Researcher: Which surface of the target, a TF-B3 domain-containing protein from Rosoideae, does this 67-residue minibinder cover?

Target: MALSKPAFFKVLIDDFTQHLKMPIAFVDKFKGTPPCKCVVTGPNGTNWNVELEENENGLFFRNGWQNFVKGYCLEEGDFLVLYYTGKLRFDATIYDESACEMDLEVSKRTSPADGTSAHVMCGKAVIEDTPTGTTLFRSKYSCFMKTMEIYKFYELTIPKKIVKAEGLMGHKSVNLQDPDMRSQIVNTCVSFDGRLKLTKGWRQCCNKNKISFGDKLVFEFVKPNVIQFHIFRGKNVILQGPNKV

Starting binder: SAKKELELMRKNFDKLKRIFKLKSESEVKEFKEELDELERLIKSGKLKDSIEGYQRPDGKFVFKKYR

Predicted complex (target, then binder):
Amino acid sequence: MALSKPAFFKVLIDDFTQHLKMPIAFVDKFKGTPPCKCVVTGPNGTNWNVELEENENGLFFRNGWQNFVKGYCLEEGDFLVLYYTGKLRFDATIYDESACEMDLEVSKRTSPADGTSAHVMCGKAVIEDTPTGTTLFRSKYSCFMKTMEIYKFYELTIPKKIVKAEGLMGHKSVNLQDPDMRSQIVNTCVSFDGRLKLTKGWRQCCNKNKISFGDKLVFEFVKPNVIQFHIFRGKNVILQGPNKV
Amino acid sequence: SAKKELELMRKNFDKLKRIFKLKSESEVKEFKEELDELERLIKSGKLKDSIEGYQRPDGKFVFKKYR
Repeated sequence: MALSKPAFFKVLIDDFTQHLKMPIAFVDKFKGTPPCKCVVTGPNGTNWNVELEENENGLFFRNGWQNFVKGYCLEEGDFLVLYYTGKLRFDATIYDESACEMDLEVSKRTSPADGTSAHVMCGKAVIEDTPTGTTLFRSKYSCFMKTMEIYKFYELTIPKKIVKAEGLMGHKSVNLQDPDMRSQIVNTCVSFDGRLKLTKGWRQCCNKNKISFGDKLVFEFVKPNVIQFHIFRGKNVILQGPNKV
Repeated sequence: SAKKELELMRKNFDKLKRIFKLKSESEVKEFKEELDELERLIKSGKLKDSIEGYQRPDGKFVFKKYR
């Protein structure tokens, strides 16, 4: 338990959808081994069969890698960490790339002037601070909470129960409204277990709102295909009401 | 290219702090100096293809050193 597993990280760029090159340090661990089948375990525990292929340029994940990329909706600029657990098995951790970091100075507006919102959703939730420092959040809409944790960017998934309750299966995007009522279309991708992941566009929302690890986010489903979220920094938050999940 | 990788790494520095488990201002400063060194290697042509990082047995992630 004191020994760390061999691991490497990669920034996903260029032709990452076709293959992934192994660092030279890992090539030595397979010395004399012919190209063979590996198992890559994704962050949700799913096993993916991926073949190692050696050529004049090195050792690569190739056949089967494309399925892994599609399965986790990997995009250019995502960071990937692979831990080698022996017997040609790897555990993968995925870190989404934010495309919006260069626009940090954008001042917030409360107006839905961007034309993507059909409704202004101010003041719908009841938010109460308690004497003990815990914040109580109550809404008549379905909602769920996520804490921004280590390894967890793609864990911005909509729970399966809410996907079913709100009829979201098959949706390719959602309209996400931030605390300043700015709207953003965010792409979605279906997980193998039926949950819905927030993908392209979510990082822009994070940057605009300066979301950091440890923040608590509450998502309200205020209209069909429209999600209002709230940010609680450094607070204990309890969801209340008949529609919490 | 290594240049594009470094640009993305700088844009996503908070993610790097999580991966590399940088907790103190001193650790952050040292890590930024490593990024600056990688940048010099890229500008000089000594590092072209990709930036490689891996975990040492003690659990720390480090960048490959180039000669």

Modeller: A largely hydrophobic sheet surface, including target F9, V11, F79, V81 and Y95. The binder's first two helices lie across it, while its first strand pairs with target A7 and F9. All structures and outcomes here are computed, not measured.

Researcher: The first variant changes binder K to R at position 4 and K to I at position 15. In helix 1, K4 touches target I13 and forms a salt bridge with E76; in helix 2, K15 meets target F79 and D96.

Modeller: The model finds it more likely to bind, so it becomes the working design, our reference until another improves on it. R4 keeps the same partners, while I15 trades D96 for Y95. A hydrophobic side chain plausibly suits those aromatic rings, though either mutation could be responsible.

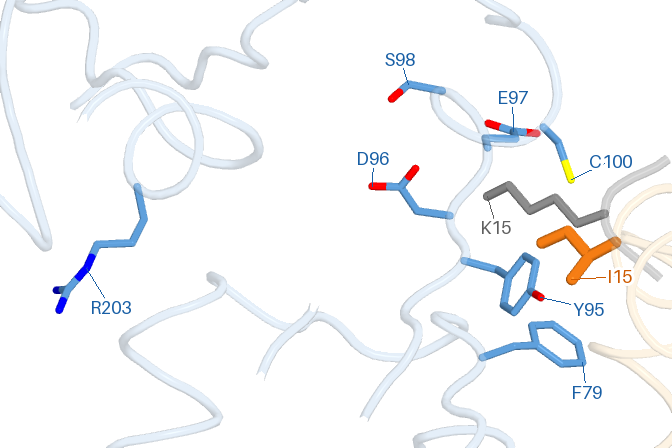
K to I at position 15 near target F79, Y95 and D96, with the old side chain gray, the new orange and target residues blue. Here and below, any dashes link polar atoms that lie close in one sampled model; some don't hold up in repeat predictions, and the text doesn't count them.

Researcher: What about R to E at position 40, in helix 3, where the arginine has no stable target contact?

Modeller: The predicted chance of binding is essentially unchanged. E40 also stays clear of the target, probably why the charge reversal matters little.

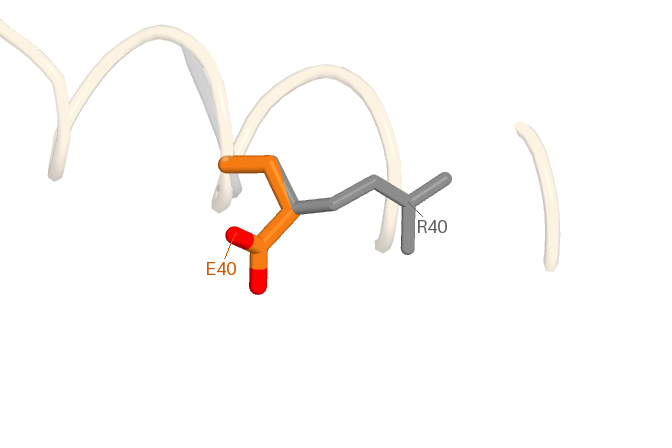
R to E at position 40, with the old binder superimposed on the new pose and no target residue close enough to draw.

Researcher: Take M to Q at position 9, R to E at 18 and F to W at 61. M9 touches target V11 and F79. R18 touches target C100 and hydrogen-bonds to A99's backbone. F61, in strand 2, rests against target A7, F8, F9 and V81.

Modeller: This variant is far less likely to bind, by the model, which cannot place it reliably. A polar glutamine may suit the hydrophobic patch poorly, and glutamate cannot donate arginine's hydrogen bond, but the causes are inseparable.

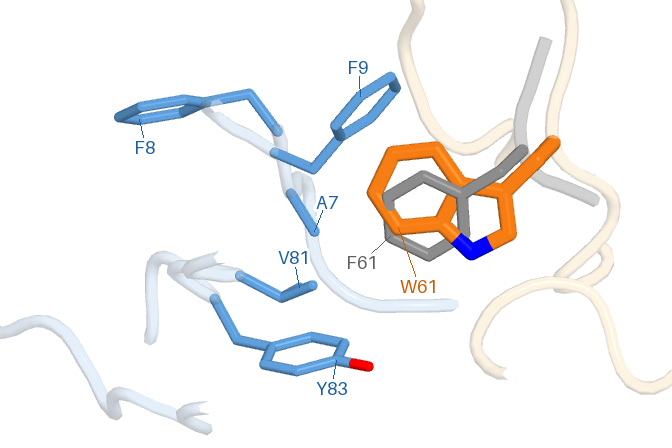
F to W at position 61 near target A7, F8, F9 and V81, with the variant superimposed on the earlier pose.

Researcher: And M to I at position 9, over target V11 and F79, with F to W at 61, beside target A7 to F9 and V81?

Modeller: It is predicted to be about as likely to bind as the working design. I9 adds target F9 and W61 keeps the same partners, though binder R18 loses C100 and Q55 packs less against A7. Tryptophan seems tolerable, shifting suspicion for the previous result toward Q9 or E18.

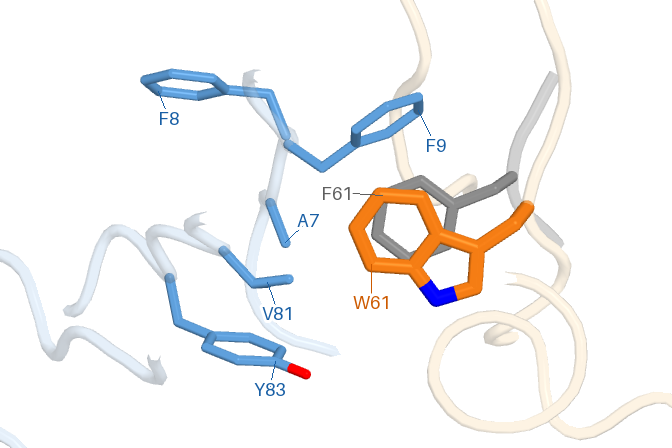
F to W at position 61 beside target A7, F8, F9 and V81.

Researcher: Consider L to M at position 8, M to F at 9 and F to Y at 61. L8 touches target V11 and G77, M9 touches V11 and F79, and F61 covers A7 to F9 and V81.

Modeller: Binding becomes far less likely in the model. Positions 8 and 9 keep their partners, the latter adding target F9, but Y61 loses steady contact and binder P57 loses its backbone bond to target S4. Tyrosine's hydroxyl may fit that nonpolar site badly, though the other mutations could contribute.

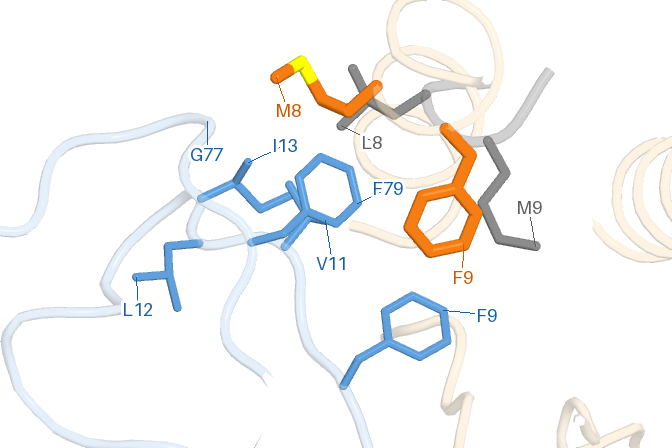
L to M at position 8 and M to F at 9, near target F9, V11, G77 and F79.

Researcher: How about I to T at position 15, against target F79 and Y95, with E to M at 52, a loop position touching target P23?

Modeller: By the model, that is much less likely to bind, and the pose shifts. T15 adds target C100 and M52 adds A25 and F26, but binder L8, M9 and R18 lose contacts. Smaller, polar threonine may cover the rings poorly, or methionine may pull the binder aside.

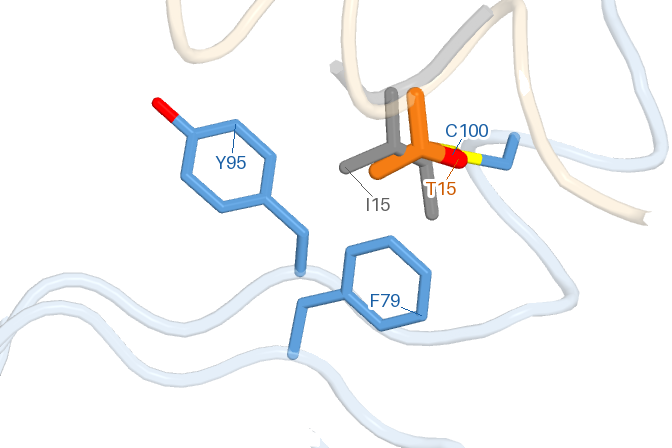
I to T at position 15 near target F79, Y95 and C100, with the old binder superimposed on the new pose.

Researcher: Suppose we change I to K at position 15, Q to L at 55 and K to L at 64. I15 touches target F79 and Y95. Q55, in strand 1, touches target S4 and A7, pairing with A7's backbone. K64 only grazes target I24.

Modeller: The variant is less likely to bind, the model says. K15 hydrogen-bonds to target G77's backbone but gives up Y95; L55 trades S4 for Y83; L64 has no lasting contact. This fits a preference for isoleucine at 15 without isolating it.

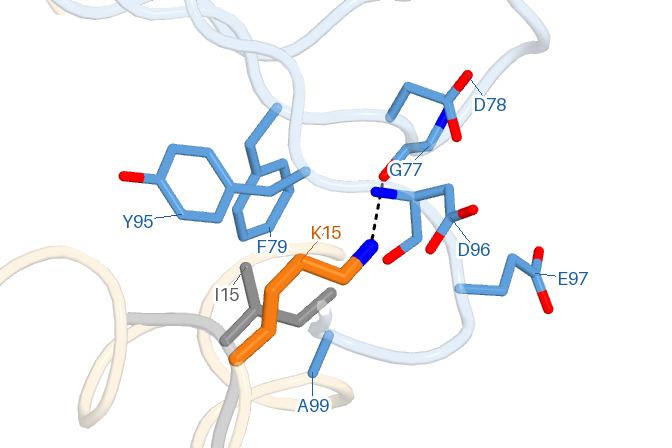
I to K at position 15 near target G77, F79 and Y95, with the old binder superimposed on the new pose.

Researcher: What of E to Y at position 5 alone? That helix 1 glutamate lies against target V11 and I13.

Modeller: The model makes binding far less likely. Y5 keeps both partners and hydrogen-bonds to V11's backbone, but binder M9 loses V11 and P57 loses its bond to S4. The bulky ring may disturb how the binder sits.

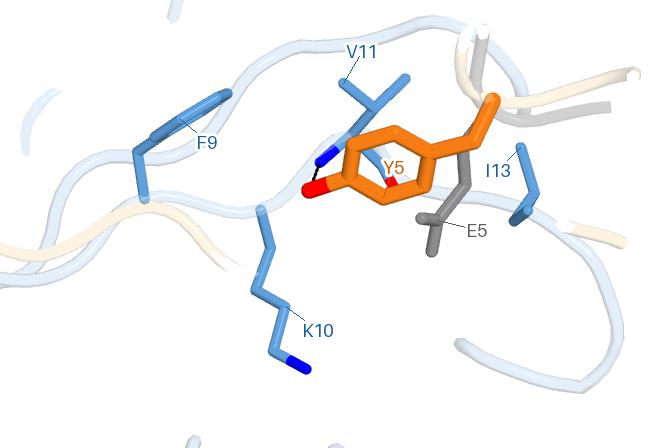
E to Y at position 5 beside target V11 and I13.

Researcher: Then K to L at position 32, E to S at 33 and Q to K at 55? The first two, in helix 3, lack steady target contacts; Q55 meets target S4 and A7.

Modeller: It is about equally likely to bind, by the model. L32 and S33 remain off the interface. K55 loses S4 but keeps the backbone pairing with A7, which may be enough here.

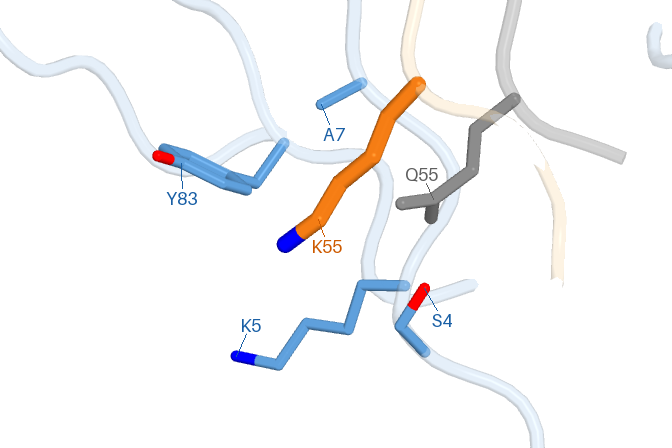
Q to K at position 55 near target S4 and A7.

Researcher: Take N to D at position 12, Y to V at 54 and P to Q at 57. N12, between helices, touches target F79. Y54 brushes target A7 and F8, and P57 makes a backbone bond with S4.

Modeller: Predicted binding is less likely. D12 still touches F79, V54 meets P23, and Q57 only skims L3 and S4. Losing proline's rigidity or putting charge beside an aromatic ring might explain it.

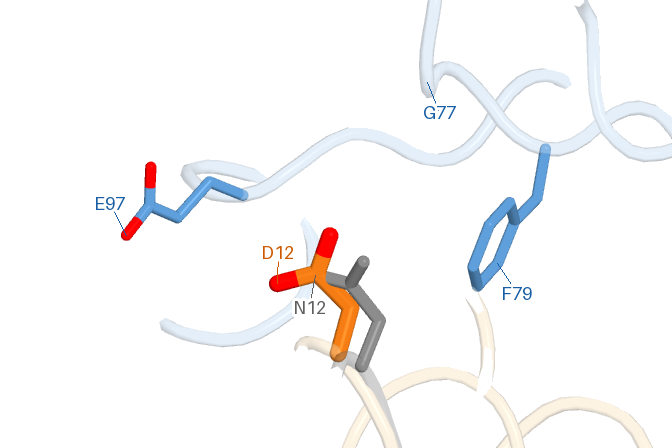
N to D at position 12 near target G77, F79 and E97.

Researcher: And F to Y at position 20, G to N at 59 and F to Y at 63? Both phenylalanines touch target F9, and G59's backbone hydrogen-bonds to target S4.

Modeller: That is less likely to bind, by the model. Y20 keeps F9, but N59 and Y63 lose steady contact, and P57's bond to S4 goes too. Glycine's flexibility may matter, or the added hydroxyls may be unwelcome.

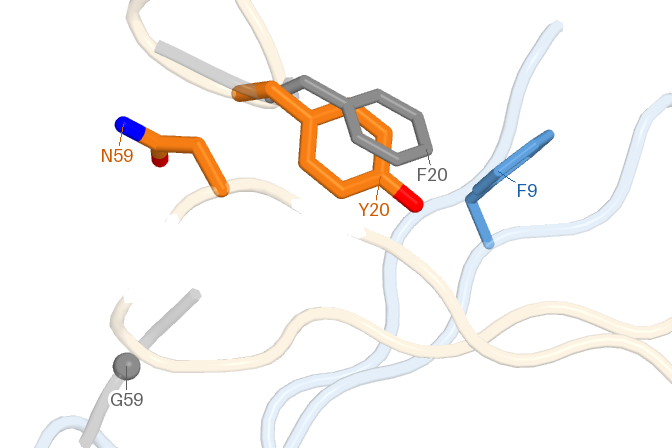
F to Y at position 20 and G to N at 59, with target F9 and the old binder superimposed on the new pose.

Researcher: What does F to W at position 61 do alone, where phenylalanine covers target A7 to F9 and V81?

Modeller: The modelled likelihood of binding holds level. W61 keeps those partners. Binder M9, L16 and I19 gain target F9, while M9 loses F79 and R18 loses C100, so gains and losses may cancel.

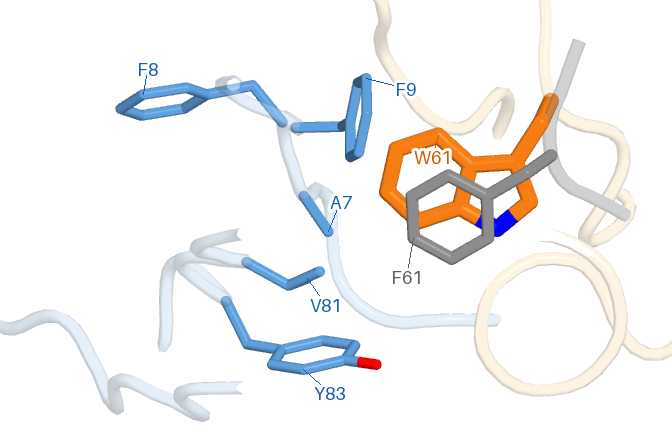
F to W at position 61 among target A7, F8, F9 and V81.

Researcher: Consider M to I at position 9, L to M at 16 and R to K at 56. M9 touches target V11 and F79, L16 in helix 2 touches F79, and R56 grazes S4.

Modeller: This variant is more likely to bind, by the model, and becomes the working design. I9 and M16 keep their partners and both add target F9; K56 still grazes S4. Fuller hydrophobic packing between F9 and F79 is a plausible reason, though no mutation is isolated.

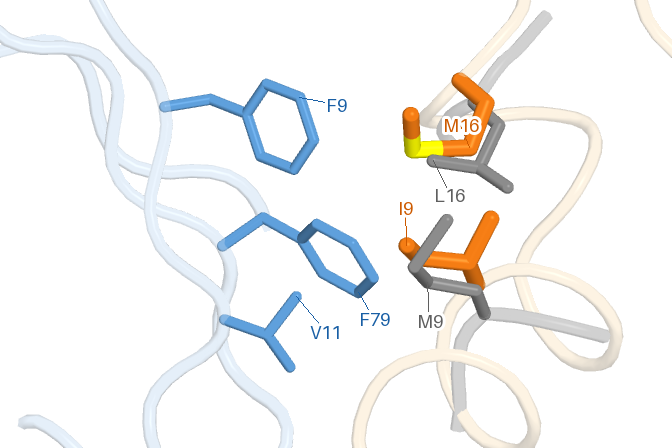
M to I at position 9 and L to M at 16, near target F9, V11 and F79.

Researcher: On that background, what about F to W at position 61, again at target A7 to F9 and V81?

Modeller: The model rates it more likely to bind, and it is carried forward. W61 keeps its partners and binder I19 gains target F9. That contact also appeared earlier without benefit, so it cannot be the whole explanation. The larger ring may pay off only with the new neighbours, perhaps M16.

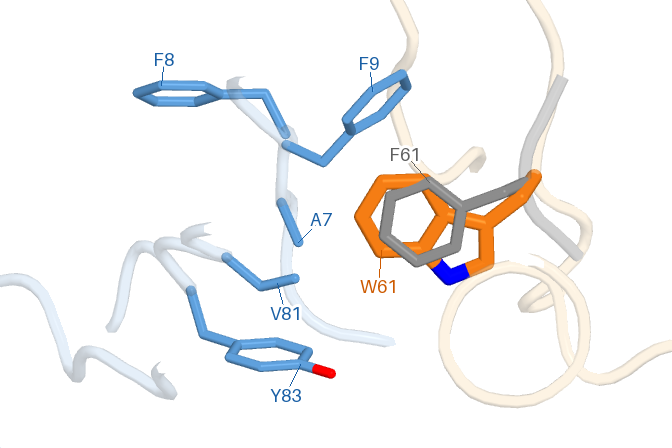
F to W at position 61 against target A7, F8, F9 and V81.

Researcher: And Q to L at position 55, where glutamine touches target S4 and pairs with A7?

Modeller: Binding is predicted to be less likely. L55 keeps those contacts, while binder I19 loses target F9. The contacts explain little, but this edge may prefer a polar side chain, consistent with the tolerated lysine.

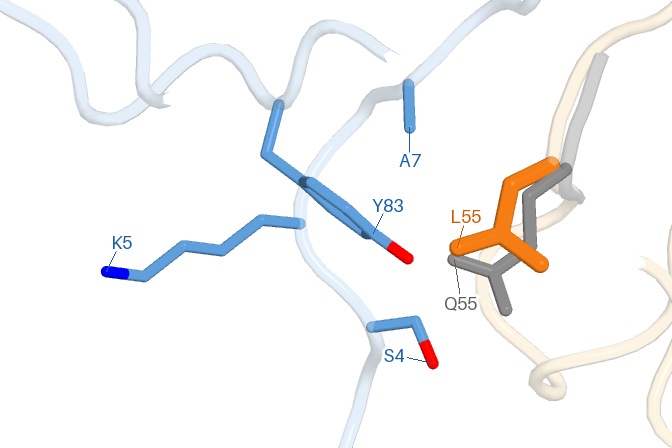
Q to L at position 55 near target S4 and A7.

Researcher: Which design is best overall, and what does this target want?

Modeller: The working design, carrying R4, I9, I15, M16, K56 and W61. By the model, it is far more likely to bind than the start, with a confidently predicted interface.

Final binder: SAKRELELIRKNFDIMKRIFKLKSESEVKEFKEELDELERLIKSGKLKDSIEGYQKPDGKWVFKKYR

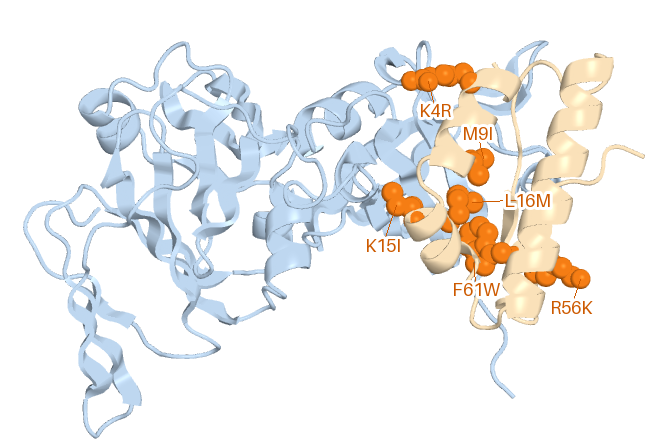
The final complex, with the target pale blue, the binder pale orange and changed side chains as orange spheres.

Modeller: The predictions favor hydrophobic coverage of target F9, V11, F79, V81 and Y95 by binder L8, I9, I15, M16, I19, F20 and F63, with tryptophan at 61 in that setting. They also favor keeping the backbone bonds from binder G53, Q55, P57 and G59 to target F9, A7 and S4, and a polar side chain at 55. The helix 3 positions tried appear tolerant. Avoid tyrosine at 5 and leucine at 55. On weaker evidence from combined mutations, avoid polar residues at 9 and 15, and tyrosine replacing the interface phenylalanines.